The target was an anti-sigma factor antagonist from Cyanophyceae.

Target sequence: MANTVEVIKLSGVFGGPQAQEFRQTISELVQGGTKALLLDCGNVTFIDSSGLGALVVALKTVRAGGGQLYLCNIPKQMMMLFELTSMDKVFQILKDAEEFFSLKLPPQQTSN

Starting nanobody, numbered sequentially along the chain: QVQLVESGGGVVQPGRSLRLSCAASGFSLSTGVSGWYRQAPGKQRELVASIEGYTGATNYADSVKGRFTISRDNSKNTMYLQMNSLKPEDTAVYYCAKDQEHKPGIWRAYWGQGTQVTVSS

Structure prediction before any mutation:
């Protein structure tokens, strides 16, 4: 069953090995047909430059697959990094998951 | 192997009750957040009810408060939705869902295939 719409929740420190696992997860989701992806960042405690890099790669990956990437619940430390690097102007940032589901999202594929 | 299987849907008259079940395998309902979502034809999928696995804290959509009750039986690894006083606007496919850690720090929702609930005279 293809999941056209996906929500990923990130928690803890986002950098280093977790950033690499995240990149692989996004690639798999896009290859599986995901067209709308929400990253809920509310439980992220810290992000570094490798984590930021992984988010940029994910954005490019989702767009190359014809989809859209959204972020929500961005913690203060993460937003400060976004502002310093102008990434707040690059990513589509929503308040929360409720706002995400209020968008006109692609329909979920049904299994046959 | 992770699987969620819904059951208990059907066709009922307004004012009647149904109880949905969601049997989980490959992970425990005692961790993360589990819940029921519904999707009516032509509408977006919406949260109906959720239950936090450790604390048991529940949350409900305003449209179902007082009529629906989410519960679980951890010994059977099964979640339930008791739906009382059903209305035609409750007609939808109902999905159970479970948040599960896919990789350390990376959580993903897993979905069942859905069960149809139709409320009509």
């Amino acid at each position: 069953m293809a999941n056209t719409v996906e929500v990923i929740k990130l928690s803890g420190v986002f950098g280093g090995p977790q950033a690499q696992e995240f990149r692989q997860t996004i690639s798999e989701l896009v290859q599986g047909g995901t067209k709308a992806l929400l990253l809920d960042c509310g439980n992220v405690t810290f992000i570094d430059s490798s984590g930021l890099g992984a988010l940029v790669v994910a954005l490019k990956t989702v767009r190359a697959g014809g989809g859209q990437l959204y972020l929500c619940n961005i913690p203060k430390q993460m937003m400060m990094l976004f502002e310093l690097t102008s990434m707040d102007k690059v990513f589509q940032i929503l308040k929360d998951a409720e706002e995400f589901f209020s968008l006109k999202l692609p329909p979920q594929q049904t299994s046959n | 192997q992770v699987q969620l299987v819904e059951s208990g849907g059907g066709v009922v008259q307004p004012g009647r009750s149904l109880r949905l079940s969601c049997a989980a395998s490959g992970f425990s309902l005692s961790t993360g957040v589990s819940g029921w979502y519904r999707q009516a034809p032509g509408k977006q999928r919406e949260l109906v009810a959720s239950i936090e696995g450790y604390t048991g804290a529940t949350n409900y959509a305003d449209s179902v408060k007082g009529r629906f009750t989410i519960s679980r039986d951890n010994s059977k690894n099964t979640m339930y939705l008791q739906m009382n006083s059903l209305k035609p606007e409750d007609t939808a496919v109902y999905y159970c869902a479970k948040d599960q850690e896919h990789k350390p720090g990376i959580w993903r929702a897993y979905w069942g295939q859905g069960t149809q609930v139709t409320v009509s005279s």

All structures and outcomes below were computed predictions, and none was confirmed by experiment.

## Trial 1: position 103

The starting nanobody served as the first reference. In its third complementarity-determining region (CDR3), the replacement of lysine 103 to histidine altered a side chain that lay against target Glu21 and formed a salt bridge with it. The replacement was predicted to be roughly neutral for binding, and the reference was kept.

His103 still rested on Glu21 and formed a hydrogen bond to it, which may have compensated for the salt bridge. Elsewhere, binder His102 lost contact with target Thr25, while binder Arg45 met target Phe101.

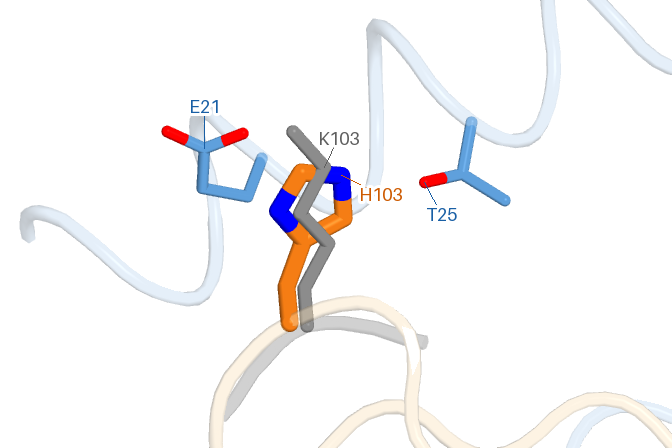
Lysine 103 to histidine, with the old side chain in gray, the new one in orange, and target Glu21 and Thr25 in blue. Each close-up shows one of several predicted models, with close polar atoms joined by dashes; some don't hold up in repeat predictions, and the text doesn't count them.

## Trial 2: position 104

The replacement of proline 104 to asparagine changed a CDR3 residue that only grazed target Gln18. In comparison to the reference, the variant showed a loss of predicted affinity and was set aside.

It could not be placed reliably on the target, so its contacts offered no explanation. Because proline restricts backbone rotation, it may have contributed by holding the loop in shape.

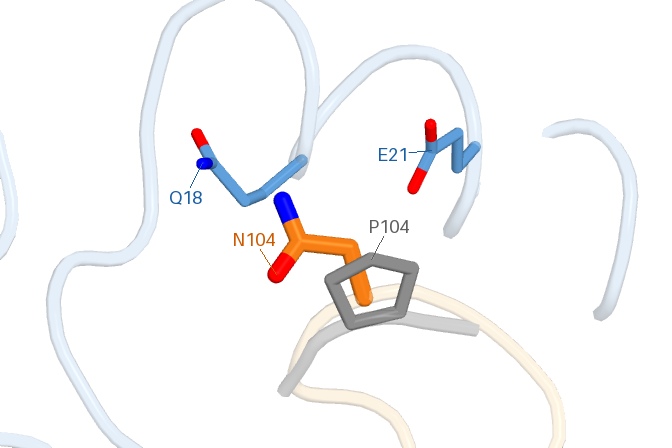
Proline 104 to asparagine, with target Gln18 and Glu21.

## Trial 3: position 107

Binder Trp107, in CDR3, leaned on target Lys9, shared a backbone hydrogen bond with it, and also hydrogen-bonded to target Ser11. Under the replacement of tryptophan 107 to valine, the modelled affinity hardly moved, and tryptophan was retained.

Val107 kept both interactions with Lys9 but lost the bond to Ser11. The large indole ring therefore seemed dispensable, at least when exchanged for a nonpolar residue well suited to an extended backbone.

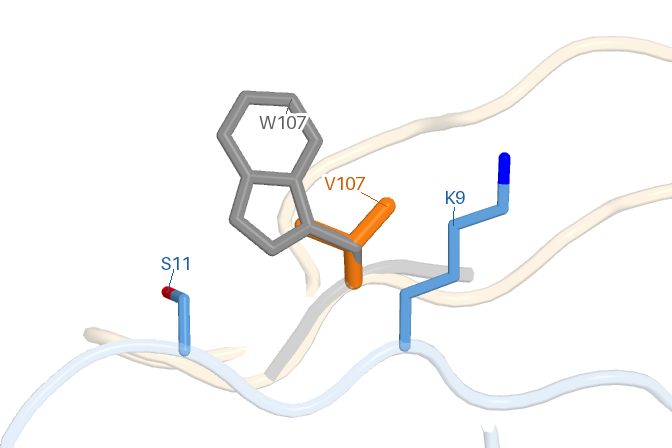
Tryptophan 107 to valine, with target Lys9 and Ser11.

## Trial 4: position 105

The next variant changed glycine 105 to glutamate, where the CDR3 backbone was hydrogen-bonded to the backbone of Ser11 in a target strand. The predicted effect on binding was destabilizing, and the reference stood.

No dependable bound arrangement emerged. Glutamate adds bulk and negative charge while reducing backbone freedom, and this trial could not separate those effects.

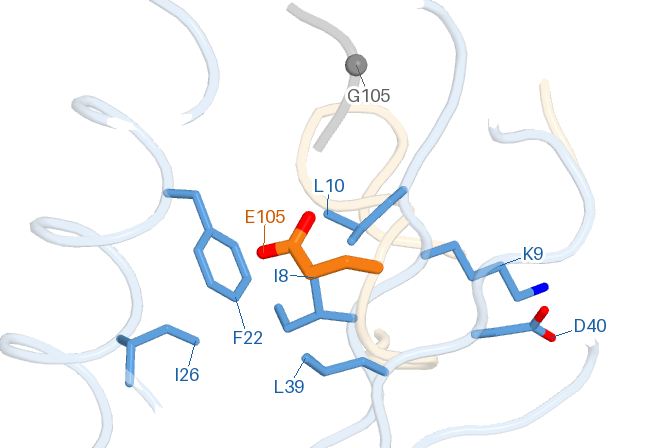
Glycine 105 to glutamate, overlaid on the reference pose, with target residues including Lys9, Leu10 and Phe22.

## Trial 5: position 106

The replacement of isoleucine 106 to leucine reshaped a CDR3 side chain that sat against Glu21 and Phe22 in a target helix. As far as predicted binding went, it was detrimental, and isoleucine stayed.

The variant's position on the target was uncertain. These two residues match in size and differ in branching, so the result suggested that shape mattered here as well as hydrophobicity.

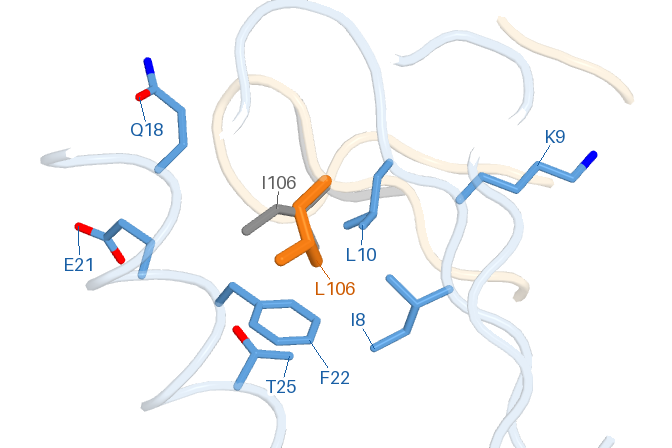
Isoleucine 106 to leucine, with target residues including Ile8, Glu21 and Phe22.

## Trial 6: position 106

At the same contact with target Glu21 and Phe22, the next replacement was isoleucine 106 to arginine. It was computed to be unfavorable for binding and was dropped.

The prediction gave no trustworthy complex. Although arginine could in principle pair with Glu21, its charged end was probably a poor substitute for a compact hydrocarbon beside Phe22.

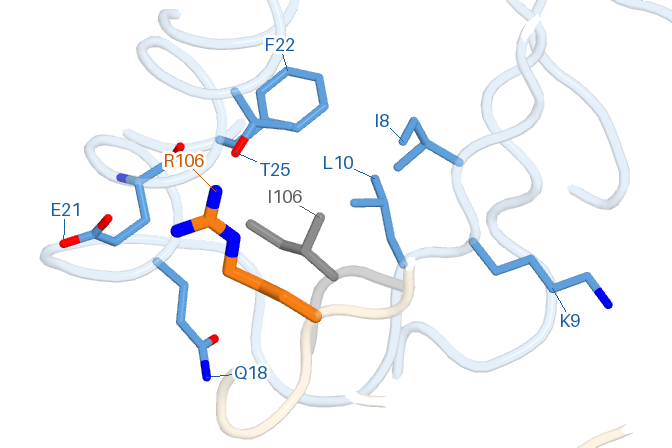
Isoleucine 106 to arginine, overlaid on the reference pose, with target residues including Glu21, Phe22 and Thr25.

## Trial 7: position 109

The replacement of alanine 109 to valine enlarged a residue near the end of CDR3 that made only glancing contact with target Glu6 and Val7. Compared with the reference, this binder showed a gain in predicted affinity. It became the new reference, and Val109 was carried forward.

Val109 nestled against target Val7 and Lys9, and its backbone formed a hydrogen bond with that of Val7. Valine branches at its beta carbon and favors strand conformations. It probably both added nonpolar contact and extended the pairing between CDR3 and the target strand.

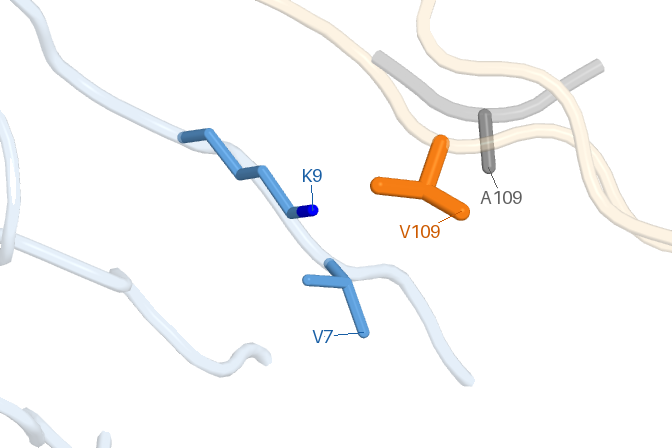
Alanine 109 to valine, with target Val7 and Lys9.

## Trial 8: position 105

The replacement of glycine 105 to isoleucine placed a branched side chain at the backbone link to target Ser11. The computed affinity moved downward, and glycine was kept.

Ile105 preserved that link and touched target Ser11, Phe14 and Gln18. Binder Arg45 also reached target Gln108, and binder Ile106 reached target Ile8, but binder Trp107 lost its hydrogen bond to Ser11. Accommodating isoleucine may have strained the loop by more than the added contacts repaid.

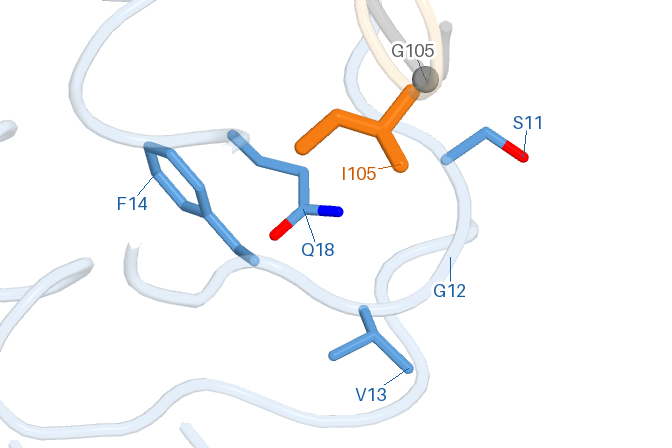
Glycine 105 to isoleucine, with target residues including Ser11, Phe14 and Gln18.

## Trial 9: position 108

Binder Arg108, in CDR3, formed a salt bridge with target Glu6, hydrogen-bonded to the backbone of target Met1, and lay against target Ile8 and Leu29. For the replacement of arginine 108 to tyrosine, the prediction was a less stable complex, so the reference remained.

Tyr108 contacted target Ile8, Thr25 and Leu29 but made neither polar interaction, and binder His102 parted from Thr25. The aromatic surface apparently could not make up for the loss of arginine's charged tip.

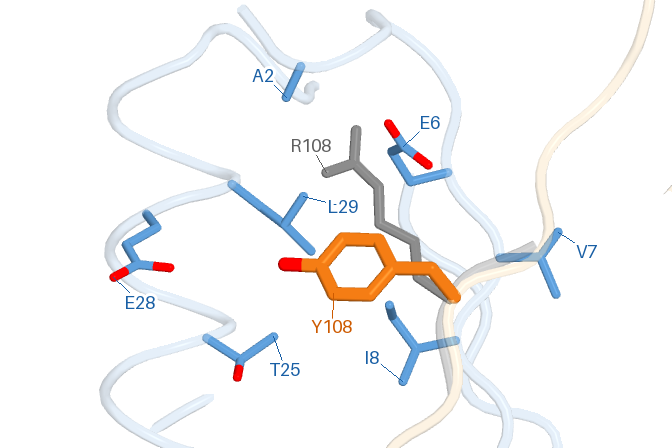
Arginine 108 to tyrosine, with target residues including Glu6, Ile8, Thr25 and Leu29.

## Trial 10: position 108

The replacement of arginine 108 to tryptophan again removed the side chain that engaged target Met1, Glu6, Ile8 and Leu29. For modelled binding, it was severely detrimental and was not adopted.

No convincing placement was found. Tryptophan cannot form a salt bridge with Glu6, and its broad, rigid ring may have fitted poorly where a flexible chain had lain.

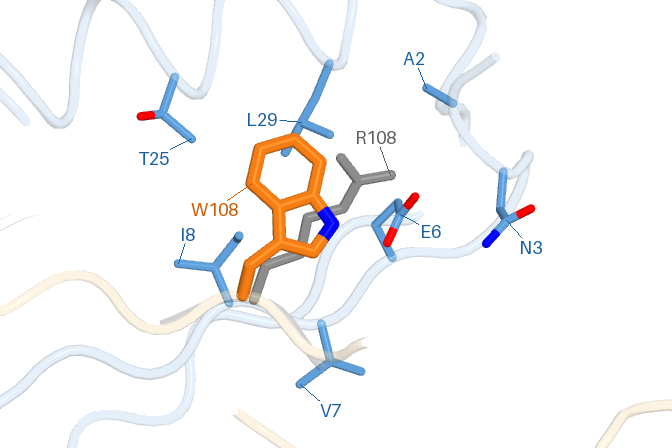
Arginine 108 to tryptophan, with target residues including Glu6, Ile8 and Leu29.

## Trial 11: position 107

The replacement of tryptophan 107 to histidine altered the residue that paired with target Lys9 and hydrogen-bonded to target Ser11. It was predicted to be highly unfavorable for binding, and the reference was unchanged.

The new contacts could not be assigned with confidence. Since valine had been tolerated in the starting nanobody, reduced size alone was an unlikely cause. Histidine's greater polarity or weaker preference for strands may have mattered more.

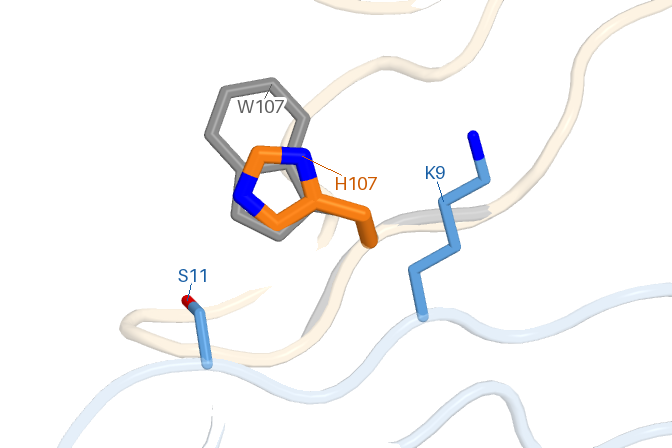
Tryptophan 107 to histidine, with target Lys9 and Ser11.

## Trial 12: position 105

The backbone partner of target Ser11 was next changed from glycine 105 to glutamine. Relative to the reference, the variant showed essentially no change in predicted affinity and was not carried forward.

Gln105 kept the original hydrogen bond, added another from its backbone to Ser11, and touched target Ser11 and Gln18. A side chain could thus be accommodated. Glutamine may have fared better than isoleucine because it is more flexible, and better than glutamate because it is uncharged.

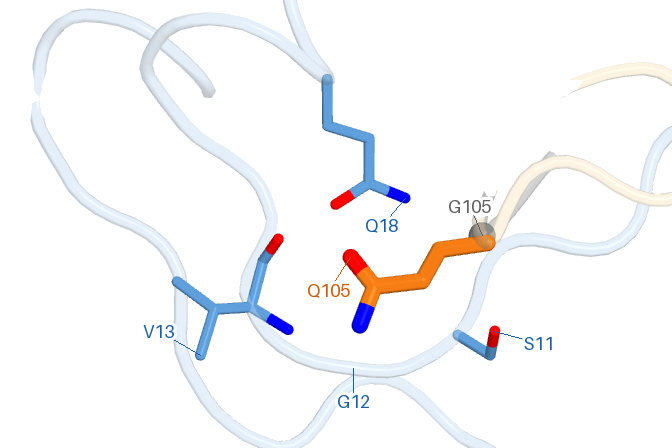
Glycine 105 to glutamine, with target Ser11, Gly12, Val13 and Gln18.

## Trial 13: position 106

The replacement of isoleucine 106 to aspartate introduced a short acidic side chain at the contact with target Glu21 and Phe22. The expected affinity moved sharply downward, and isoleucine was retained.

The bound geometry was unresolved. Aspartate probably gave up nonpolar contact with Phe22 while bringing a like charge close to Glu21.

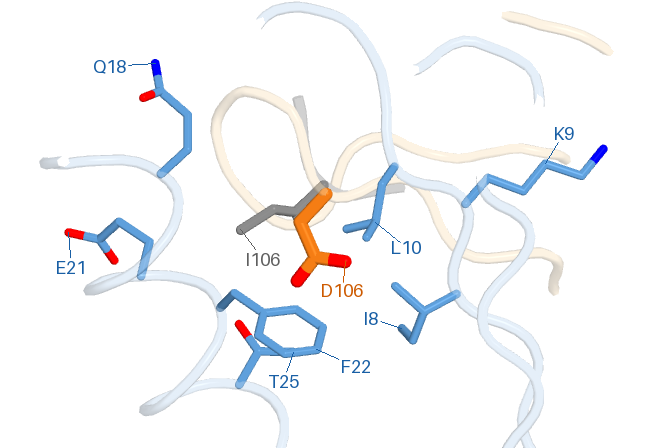
Isoleucine 106 to aspartate, overlaid on the reference pose, with target residues including Glu21 and Phe22.

## Trial 14: position 102

The replacement of histidine 102 to isoleucine changed a CDR3 residue that rested on Thr25 in the target helix. The computed effect on binding was strongly stabilizing. This variant, carrying both Ile102 and Val109, became the reference.

Ile102 only brushed Thr25, so direct contacts did not explain the gain. An effect on the loop's preferred conformation was possible, but was not established.

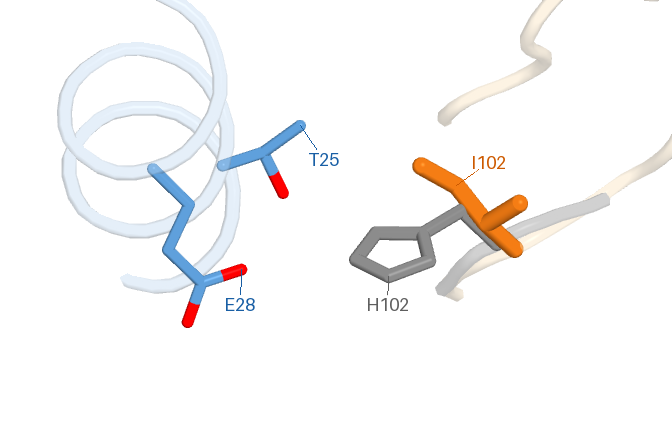
Histidine 102 to isoleucine, with target Thr25 and Glu28.

## Trial 15: position 106

The replacement of isoleucine 106 to threonine put a smaller, hydroxyl-bearing residue at the position facing target Glu21 and Phe22. In terms of predicted binding, it was very detrimental and was discarded.

The variant had no well-defined position on the target. Threonine shares isoleucine's beta branch, so branching alone seemed insufficient. Together with the leucine result, this suggested a need for both the shape and the nonpolar bulk of isoleucine.

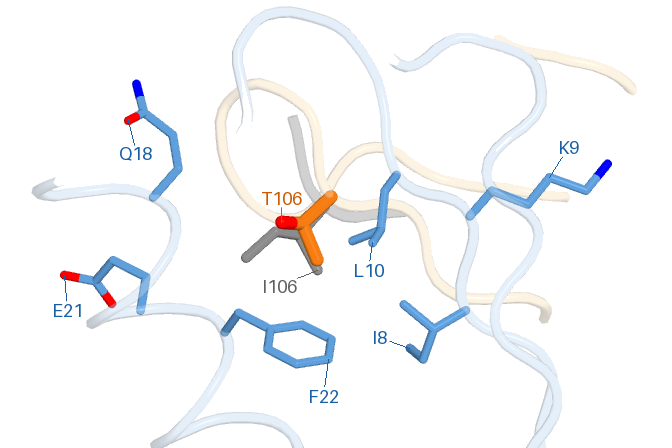
Isoleucine 106 to threonine, overlaid on the reference pose, with target residues including Leu10, Glu21 and Phe22.

## Trial 16: position 108

In this reference, binder Arg108 formed its salt bridge to target Glu6, bonded to the backbone of target Met1, and touched target Ile8. The replacement of arginine 108 to histidine was modelled as unfavorable for binding, and arginine stayed.

His108 lay against Glu6 and Ile8 and hydrogen-bonded to Glu6, but the salt bridge and the bond to Met1 were gone. Shorter and mostly uncharged at neutral pH, histidine probably reproduced only part of arginine's role.

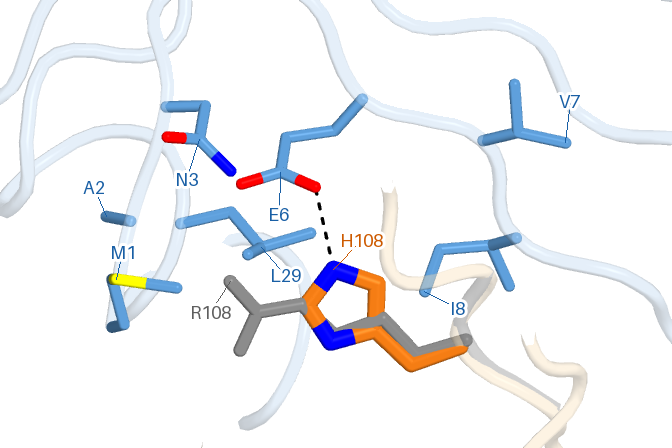
Arginine 108 to histidine, with target residues including Met1, Glu6 and Ile8.

## Trial 17: position 106

The replacement of isoleucine 106 to arginine was repeated, now alongside binder Ile102 and Val109, at the same contact with target Glu21 and Phe22. Against this reference, the variant showed a large loss of computed affinity and was rejected.

Again, no reliable complex was obtained. The replacements elsewhere in CDR3 had apparently not made this site hospitable to a long, charged side chain.

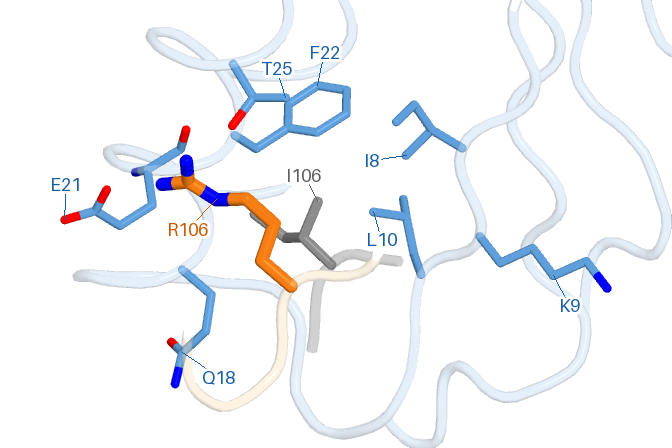
Isoleucine 106 to arginine, overlaid on the reference pose, with target residues including Gln18, Glu21 and Phe22.

## Trial 18: position 105

The replacement of glycine 105 to tyrosine added an aromatic ring where only the backbone had engaged target Ser11. Under this change, the predicted affinity fell, and the reference held.

Tyr105 retained the backbone pairing, made a further hydrogen bond to Ser11, and leaned on target Ser11 and Gln18. Binder Ile106 also gained contact with target Leu10. These additions did not account for the loss, although fitting a rigid ring may have carried a conformational cost.

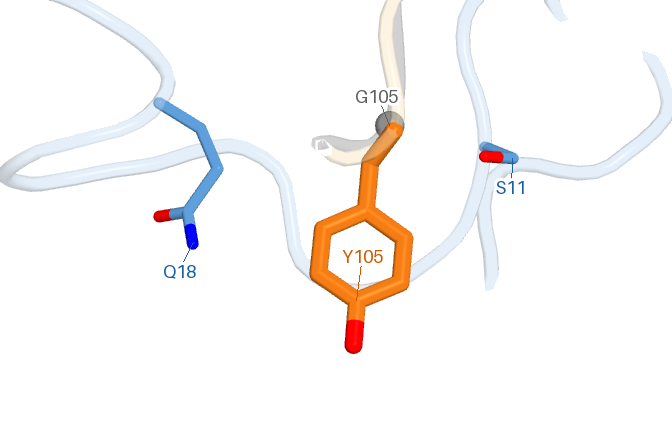
Glycine 105 to tyrosine, with target Ser11 and Gln18.

## Trial 19: position 105

At the same backbone contact with target Ser11, the replacement was glycine 105 to tryptophan. It was predicted to destabilize binding, and glycine remained.

Trp105 made the same kinds of contact with target Ser11 and Gln18 as tyrosine had, while binder Lys103 gained a hydrogen bond to target Thr25. Glutamine had engaged Ser11 and Gln18 similarly without penalty in an earlier reference, so bulk and rigidity were likelier causes than the contacts themselves.

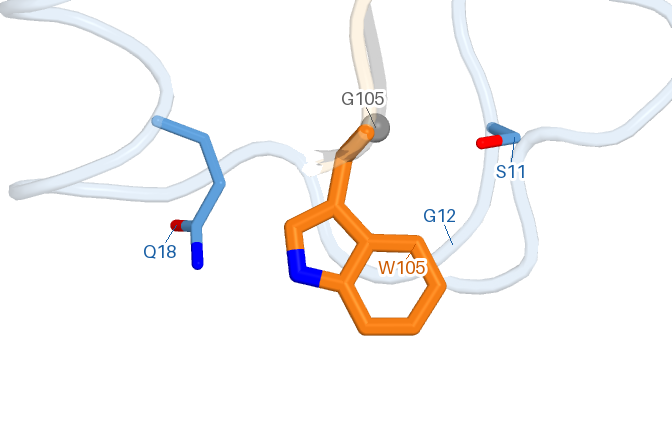
Glycine 105 to tryptophan, with target Ser11, Gly12 and Gln18.

## What the predictions favored

The best design combined histidine 102 to isoleucine with alanine 109 to valine. Its predicted binding was far better than that of the starting nanobody, and its interface was modelled with moderate confidence.

Final sequence: QVQLVESGGGVVQPGRSLRLSCAASGFSLSTGVSGWYRQAPGKQRELVASIEGYTGATNYADSVKGRFTISRDNSKNTMYLQMNSLKPEDTAVYYCAKDQEIKPGIWRVYWGQGTQVTVSS

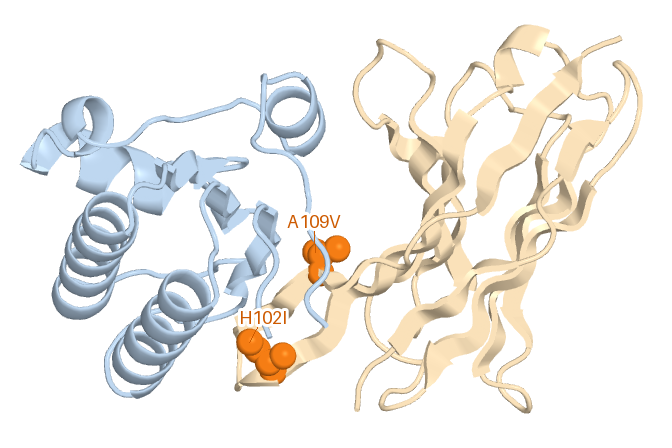
The final complex, with the target in pale blue, the binder in pale orange, and binder side chains Ile102 and Val109 as orange spheres.

The predictions favored a CDR3 that ran along a target strand, with the backbones of binder residues 105, 107 and 109 bonded to target Ser11, Lys9 and Val7, respectively. Salt bridges flanked this pairing, from binder Asp99 to target Lys9, binder Lys103 to target Glu21, and binder Arg108 to target Glu6. Binder framework residues Gln44, Arg45 and Trp111 gathered around target Phe101, although these, like Asp99, were never varied.

The preferred binder side chains were valine at 109 against the strand, isoleucine at 106 against the helix, and arginine at 108, probably for its charge and reach. Isoleucine at 102 was strongly favored for reasons the contacts did not reveal. Histidine at 103, glutamine at 105 and valine at 107 were tolerated without clear gain.

The predictions argued against asparagine in place of binder Pro104, acidic, beta-branched or aromatic residues at 105, histidine at 107, and aromatic rings at 108. At 106, they disfavored polar and charged side chains, and even the closely related leucine.